# Reading a Nanobody Interface on CutA, One Mutation at a Time

The target is the divalent-cation tolerance protein CutA from Shewanella, and the binder is a nanobody. Residues are numbered sequentially along each chain shown.

Target sequence: MQNKLLLVITTLPSKESATELAKELIEKKLAACIQISAPVCSIYLWQDKVCEEQEYQLQIKCTQACYSVLEQTISQRHPYQVPEIIAIAINDGLPEYINWVNEVTST

Starting binder sequence: QVQLQESGGGLVQPGGSLRLSCAASGFTDSIAEMRWYRQAPGEEREFVAFIIVKSGTTNYADSVKGRFTISRDNGKNTLYLQMNSLKPEDTAVYFCVATERRGSPSWGQGTQVTVSS

Folding the sequences together gives this model.
Amino acid sequence: MQNKLLLVITTLPSKESATELAKELIEKKLAACIQISAPVCSIYLWQDKVCEEQEYQLQIKCTQACYSVLEQTISQRHPYQVPEIIAIAINDGLPEYINWVNEVTST
Amino acid sequence: QVQLQESGGGLVQPGGSLRLSCAASGFTDSIAEMRWYRQAPGEEREFVAFIIVKSGTTNYADSVKGRFTISRDNGKNTLYLQMNSLKPEDTAVYFCVATERRGSPSWGQGTQVTVSS
């Protein structure tokens, strides 16, 4: 039975920790494929000041069935106390790709 | 801003050991992860090891796995790199790096490690 696909976004402070988290998620079959961005510029308001910093975004393809365990794993491993973890529903895609994502992820 | 000062480098024979230290000062409470990099003359900087402050999770470059150990002290203001079974290819300047949740990474000045007979 085909699960609904999600694109999950999280952002890490270094390429090395982003790479190690991505590898762990794949090894645990919580995600099928993960892209790690080039450095992005993160801009946000903190204590009434605009802050700028460079980070690395993980673009995680997974299923709804894996999301709860995926989220917990990211939260445990992430260097930040309250990391960015958000999910976007994937409404459509190449059927063979969607099938592959369901085949390689658990539950 | 965090300031970093490395120490413990030097000359050692192949098969020997060294322990590098990196003292962190300033506003250290915001440090999310700490890393060691190294750079040999004419080479790009190479990742060696990291430690995530919150979880204590560590990982290593394949070239140093089993020989090097990254750690932090109980006060969490000093980063260490225990280097065992040293080889000539480990010769490099070793840099300590701290990454804060808010801000660019802070780099130390580097400490020279030379492995030769």

Everything said here about structure or binding comes from computational prediction, not from measurement.

## T99->R

The first candidate changes position 99, in the binder's CDR3 loop, from threonine to arginine. Would you expect T99->R to loosen this binder's hold on the target?

Prediction: yes, it loosens, and the starting design remains the working design. T99 rests against the target's P13. In the model, R99 has no reliably placed position at the interface, so that small contact is lost. A long, charged side chain is probably a poor substitute for a compact one beside a proline.

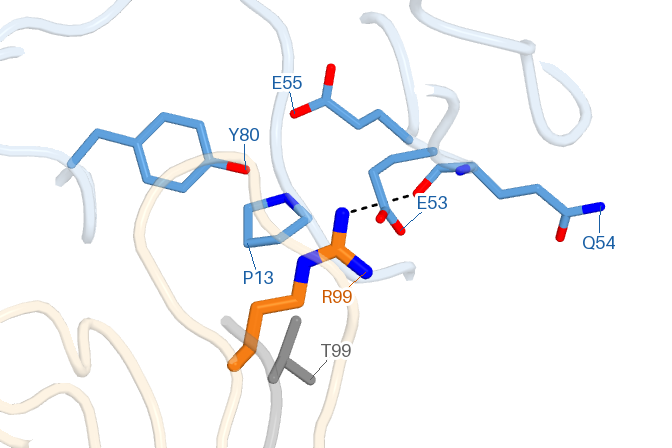
Close-up of T99->R with target residues P13, E53, Q54, E55 and Y80; the old side chain is gray, the new one orange and the target's residues blue. Throughout, dashed lines are the polar contacts of just the one model drawn; the description keeps to bonds found in a majority of the models.

## T99->D

The same CDR3 position now receives aspartate, which is charged but short. Is the interaction with the target likely to be reinforced by T99->D?

Prediction: yes, likely reinforced, and D99 is carried forward into the working design. D99 touches the target's P13, just as T99 did. The contacts therefore don't explain the gain. What they do show is that a compact acidic side chain can be accommodated here.

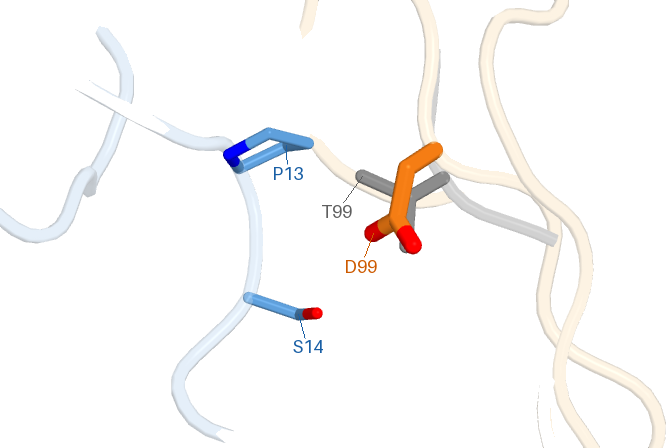
Close-up of T99->D with target residues P13 and S14.

## A32->V

Attention moves to CDR1, where the binder's alanine 32 becomes valine, a slightly larger nonpolar residue. Should A32->V be considered a gain-of-binding variant?

Prediction: yes, it gains binding, and V32 joins the working design. Both A32 and V32 lie against the target's P79 and Y80, and valine's extra nonpolar surface probably suits them. There are changes elsewhere too. The binder's R101 now hydrogen-bonds to Y44 and forms salt bridges with E53 and E55, while D99 loses its contact with P13 and the backbone of G103 loses a hydrogen bond to E53.

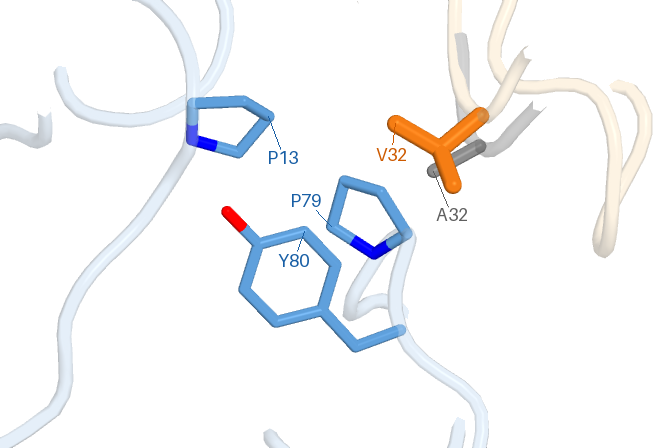
Close-up of A32->V with target residues P13, P79 and Y80.

## V32->H

Position 32 is changed again, this time from valine to histidine, which brings a polar ring. Would you expect V32->H to loosen this binder's hold on the target?

Prediction: yes, it loosens, and by a wide margin, so V32 stays. Valine lies against the target's P79 and Y80, whereas the model can't settle H32 in any dependable position. Histidine's polarity is a likely reason, since the contact it replaces is a nonpolar one.

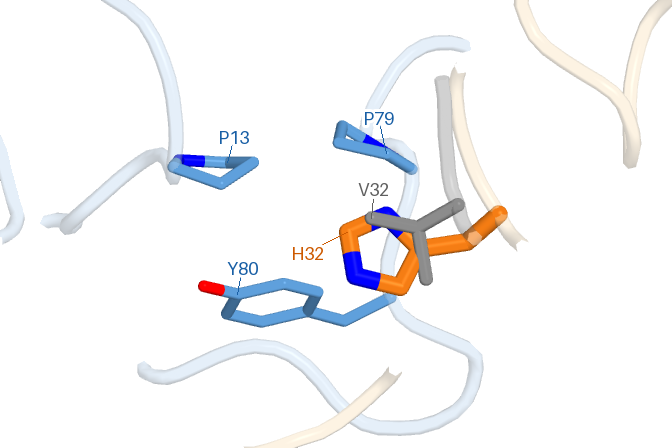
Close-up of V32->H with target residues P13, P79 and Y80.

## E100->P/R101->Y

This candidate changes two neighbours in CDR3 together: glutamate 100 to proline and arginine 101 to tyrosine. Is the interaction with the target likely to be reinforced by E100->P/R101->Y?

Prediction: no, likely undermined, and neither mutation is kept. R101 had a hydrogen bond to the target's Y44, salt bridges with E53 and E55, and contact with Y80. Y101 keeps Y80 and adds W46, but an uncharged tyrosine can't form those salt bridges, which may account for the loss. At position 100, a slight touch on E53 becomes a slight touch on Y80. Because the mutations arrive together, their shares can't be separated.

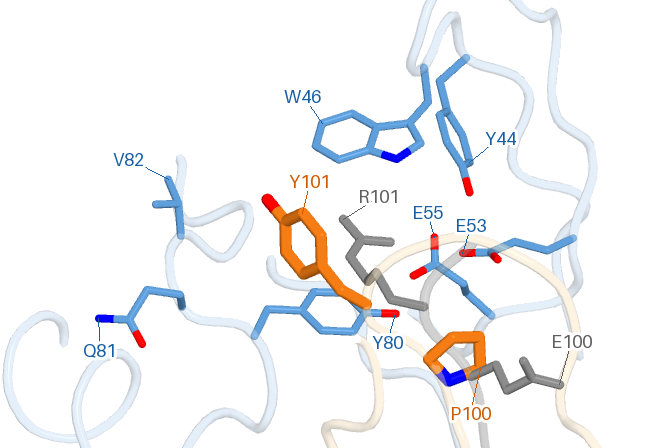
Close-up of E100->P/R101->Y with target residues Y44, W46, E53, E55, Y80, Q81 and V82.

## I52->W

In CDR2, isoleucine 52 becomes tryptophan, the largest aromatic side chain. Should I52->W be considered a gain-of-binding variant?

Prediction: no, binding is about neutral, and the working design keeps I52. The isoleucine meets only the target's P79, while W52 reaches S17 and R77 as well. Yet the binder's R101 gives up its hydrogen bond to Y44 and its salt bridge with E55. The wider contact may simply be offset by these losses.

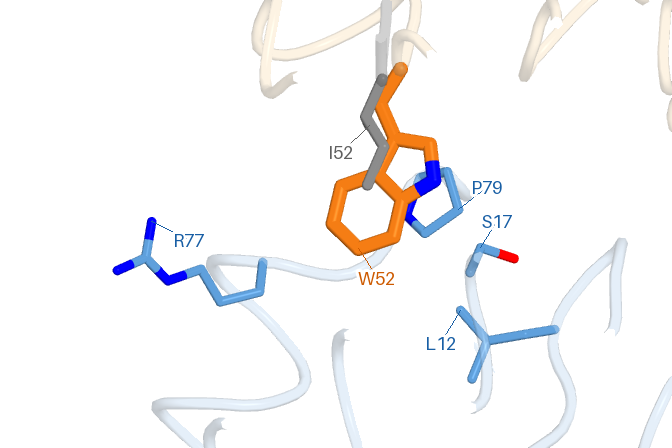
Close-up of I52->W with target residues L12, S17, R77 and P79.

## R101->S

Back in CDR3, arginine 101 is replaced by serine, which is small and uncharged. Would you expect R101->S to loosen this binder's hold on the target?

Prediction: yes, it loosens, and heavily, so R101 stays. The arginine's hydrogen bond to the target's Y44 and its salt bridges with E53 and E55 all vanish, leaving S101 with no more than a faint touch on Y80. Serine has neither the charge nor the size to replace them, which is the likely reason for the drop.

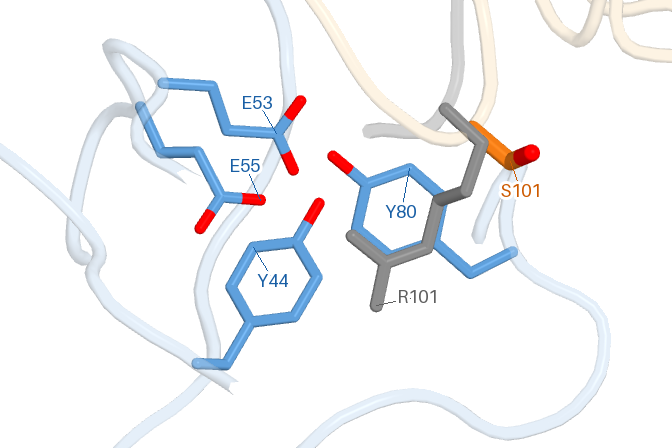
Close-up of R101->S with target residues Y44, E53, E55 and Y80.

## I52->F

Position 52 in CDR2 is tried with phenylalanine, an aromatic residue smaller than tryptophan. Is the interaction with the target likely to be reinforced by I52->F?

Prediction: yes, likely reinforced, and F52 enters the working design. I52 met the target's P79; F52 meets both P79 and S17. The aromatic ring probably offers a better contact surface, although tryptophan's wider reach brought no such gain. Around it, V32 and D99 gain contact with P13, while K54 loses a hydrogen bond to the backbone of S75 and R101 loses its salt bridge with E55.

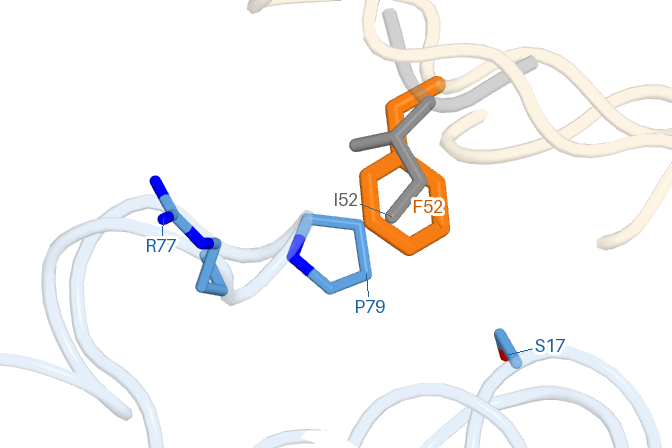
Close-up of I52->F with target residues S17, R77 and P79.

## D99->E

Aspartate 99, in CDR3, becomes glutamate, which has the same charge on a longer side chain. Should D99->E be considered a gain-of-binding variant?

Prediction: no, it loses binding, and the loss is large, so D99 stays. E99 still touches the target's P13, but the binder's V32 and E33 both lose their contact with that proline. R35 and R102 pick up new hydrogen bonds, to S14 and Y44, without rescuing the candidate. Since the charge is unchanged, the extra length is the likelier problem, in keeping with the poor result for arginine here.

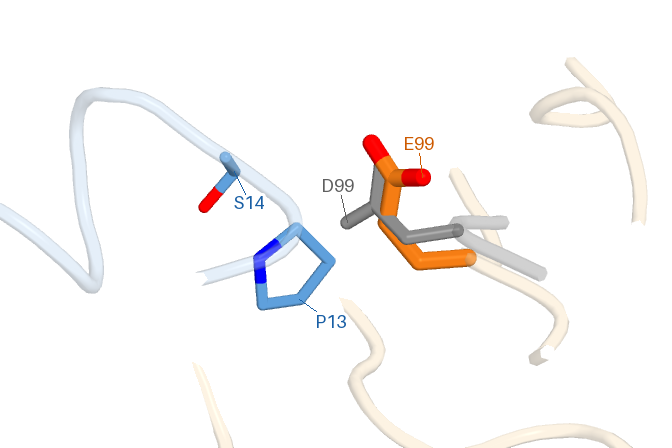
Close-up of D99->E with target residues P13 and S14.

## F52->A

Phenylalanine 52, in CDR2, is cut back to alanine. Would you expect F52->A to loosen this binder's hold on the target?

Prediction: yes, it loosens, by a large amount, and F52 is retained. The phenylalanine's contacts with the target's S17 and P79 disappear, and A52 makes no lasting contact of its own. K54 regains its hydrogen bond to the backbone of S75, but that doesn't compensate. Alanine probably offers too little nonpolar surface.

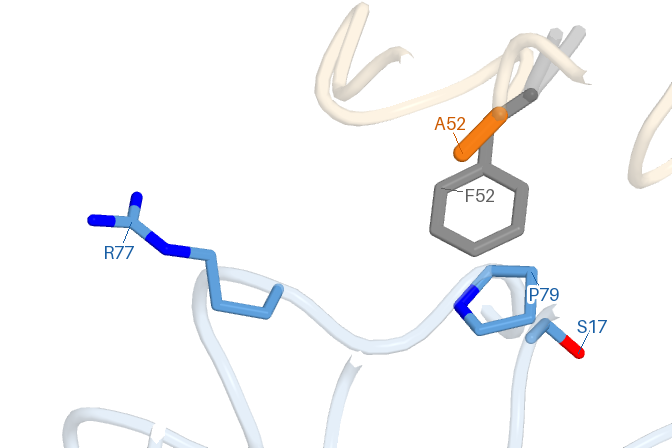
Close-up of F52->A with target residues S17, R77 and P79.

## F52->L

The same CDR2 position now takes leucine, which is nonpolar and sizeable but not aromatic. Is the interaction with the target likely to be reinforced by F52->L?

Prediction: no, likely undermined, and F52 stays. L52 holds on to the target's P79 but loses S17. This happens even though K54 regains its hydrogen bond to the backbone of S75 and R101 its salt bridge with E55. The missing aromatic ring is a plausible cause.

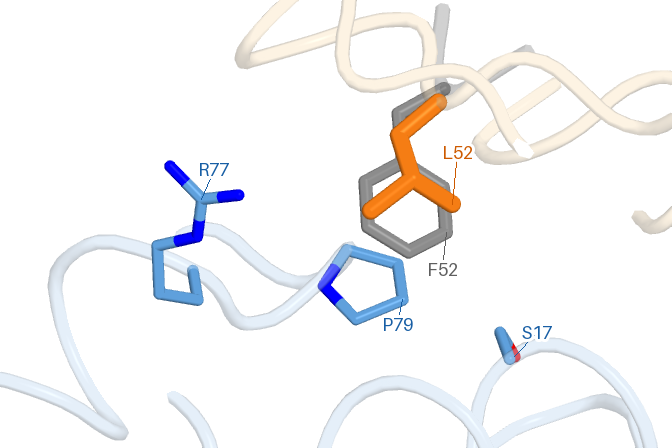
Close-up of F52->L with target residues S17, R77 and P79.

## F52->L/E100->Y

Leucine 52 returns, now paired with a tyrosine in place of glutamate 100 in CDR3. Should F52->L/E100->Y be considered a gain-of-binding variant?

Prediction: no, it loses binding, and by a wide margin; both mutations are dropped. L52 again keeps the target's P79 and loses S17. Y100 only grazes P13 and Y80, where E100 grazed E53, and R101 loses its salt bridge with E53. Leucine alone was already predicted to be worse, so the tyrosine doesn't rescue it and may add to the harm.

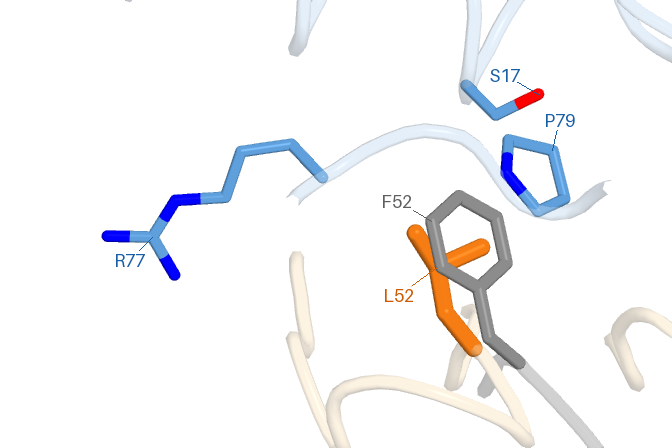
Close-up of F52->L, from the paired candidate, with target residues S17, R77 and P79.

## F50->Y/G103->S

Two separate sites change together: phenylalanine 50 in CDR2 to tyrosine, and glycine 103 in CDR3 to serine. Would you expect F50->Y/G103->S to loosen this binder's hold on the target?

Prediction: no, it tightens it, and both mutations are carried forward. Y50 keeps the phenylalanine's contacts with the target's E16, S17 and E20, where its added hydroxyl may suit the polar surroundings. G103 had a backbone-to-backbone hydrogen bond with Q54; S103 lightly touches E52, E53 and Q54 instead. The backbone of R102 also gains a hydrogen bond to Y44. Which mutation matters more can't be told from this pair.

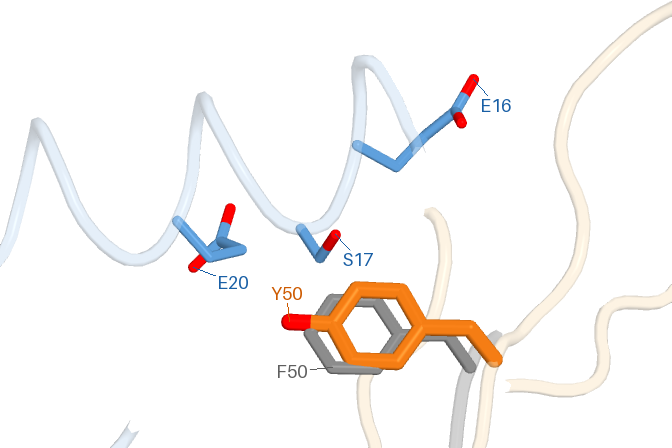
Close-up of F50->Y with target residues E16, S17 and E20.

## R102->Y

Arginine 102, in CDR3, becomes tyrosine. Is the interaction with the target likely to be reinforced by R102->Y?

Prediction: no, likely undermined, and R102 stays. The listed contacts barely differ: either residue lies against the target's Y44, W46 and C51, and its backbone hydrogen-bonds to Y44 and E53. They don't explain the loss. One possibility is that removing a positive charge matters near the target's glutamates.

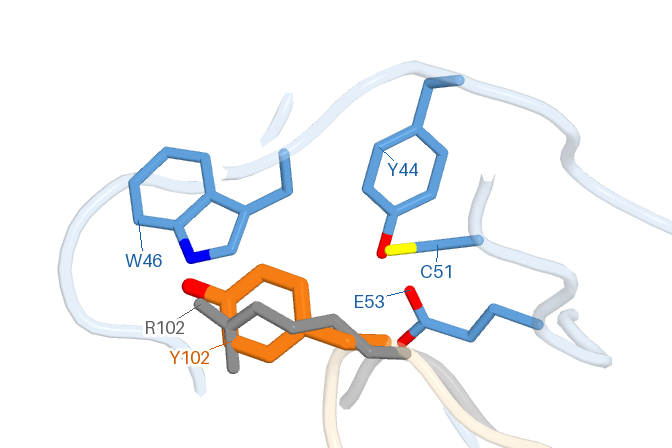
Close-up of R102->Y with target residues Y44, W46, C51 and E53.

## R101->H

Arginine 101, in CDR3, is exchanged for histidine, which is shorter and usually carries little charge. Should R101->H be considered a gain-of-binding variant?

Prediction: no, it loses binding, with a large drop, and R101 is kept. H101 still lies against the target's Y80, but the contact and salt bridge with E53 are gone. R102 gains a hydrogen bond to Y44, which isn't enough. Histidine is probably a weak stand-in for arginine's full positive charge.

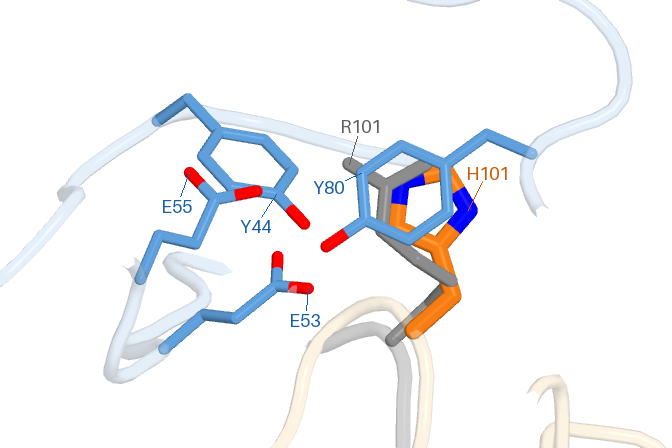
Close-up of R101->H with target residues Y44, E53, E55 and Y80.

## Y50->F/F52->Y

The last candidate moves a hydroxyl between two CDR2 positions: tyrosine 50 returns to phenylalanine, and phenylalanine 52 becomes tyrosine. Would you expect Y50->F/F52->Y to loosen this binder's hold on the target?

Prediction: yes, it loosens, and neither mutation is kept. Position 50 still meets the target's E16, S17 and E20, and position 52 still meets S17 and P79, so the contacts don't account for the result. The hydroxyl may be better placed at 50 than at 52, but the pair doesn't show which change does the harm.

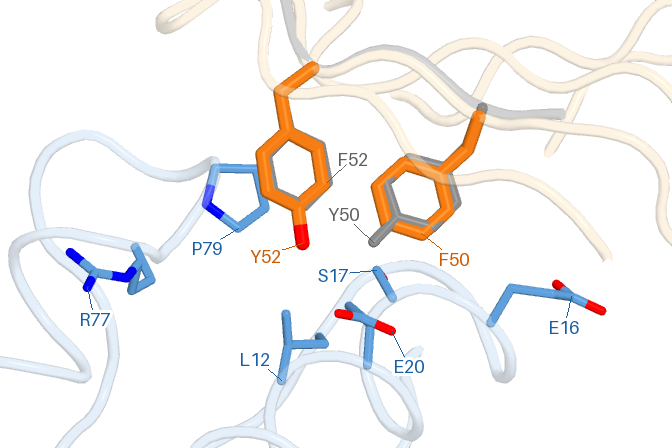
Close-up of Y50->F/F52->Y with target residues L12, E16, S17, E20, R77 and P79.

## The final design

The best design overall is the one reached with F50->Y/G103->S. It also carries T99->D, A32->V and I52->F, and is predicted to be far better than the start.

Final binder sequence: QVQLQESGGGLVQPGGSLRLSCAASGFTDSIVEMRWYRQAPGEEREFVAYIFVKSGTTNYADSVKGRFTISRDNGKNTLYLQMNSLKPEDTAVYFCVADERRSSPSWGQGTQVTVSS

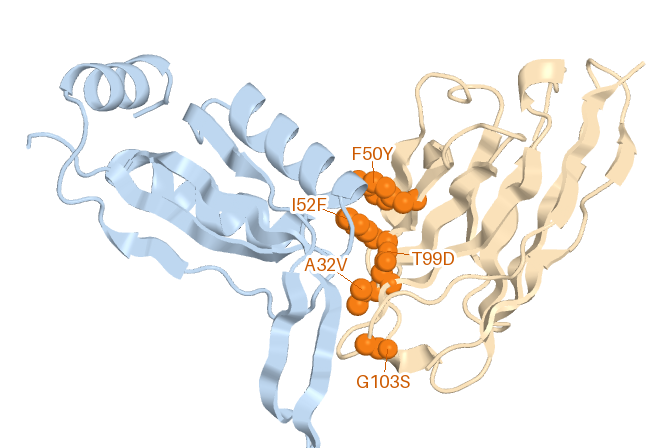
The whole final complex, with the target pale blue, the binder pale orange and the side chains that differ from the start shown as orange spheres.

## What this target wants from a binder

The predictions favor a positive charge facing the target's acidic strand. Binder position 101 is the clearest case: arginine pairs with E53, and serine and histidine each cost a great deal. Tyrosine was also worse there, though it came with a change at 100. Arginine is favored at 102 too, for reasons the contacts leave open.

Around the target's P79 and Y80, nonpolar side chains do best. Position 32 favors valine over alanine and strongly disfavors histidine. Position 52 favors phenylalanine: alanine is far too small, leucine falls short, and tryptophan did no better than the original isoleucine. Tyrosine at 52 is doubtful, having been tried only alongside a change at 50.

Beside P13, position 99 favors a short side chain, with aspartate best and the longer glutamate and arginine to be avoided. Near E16, S17 and E20, position 50 takes an aromatic residue, perhaps tyrosine over phenylalanine, but it was never changed alone. The same doubt covers serine at 103. E33, which hydrogen-bonds to the target's S14 and S17 in the final model, was never varied, so keeping it is the cautious choice.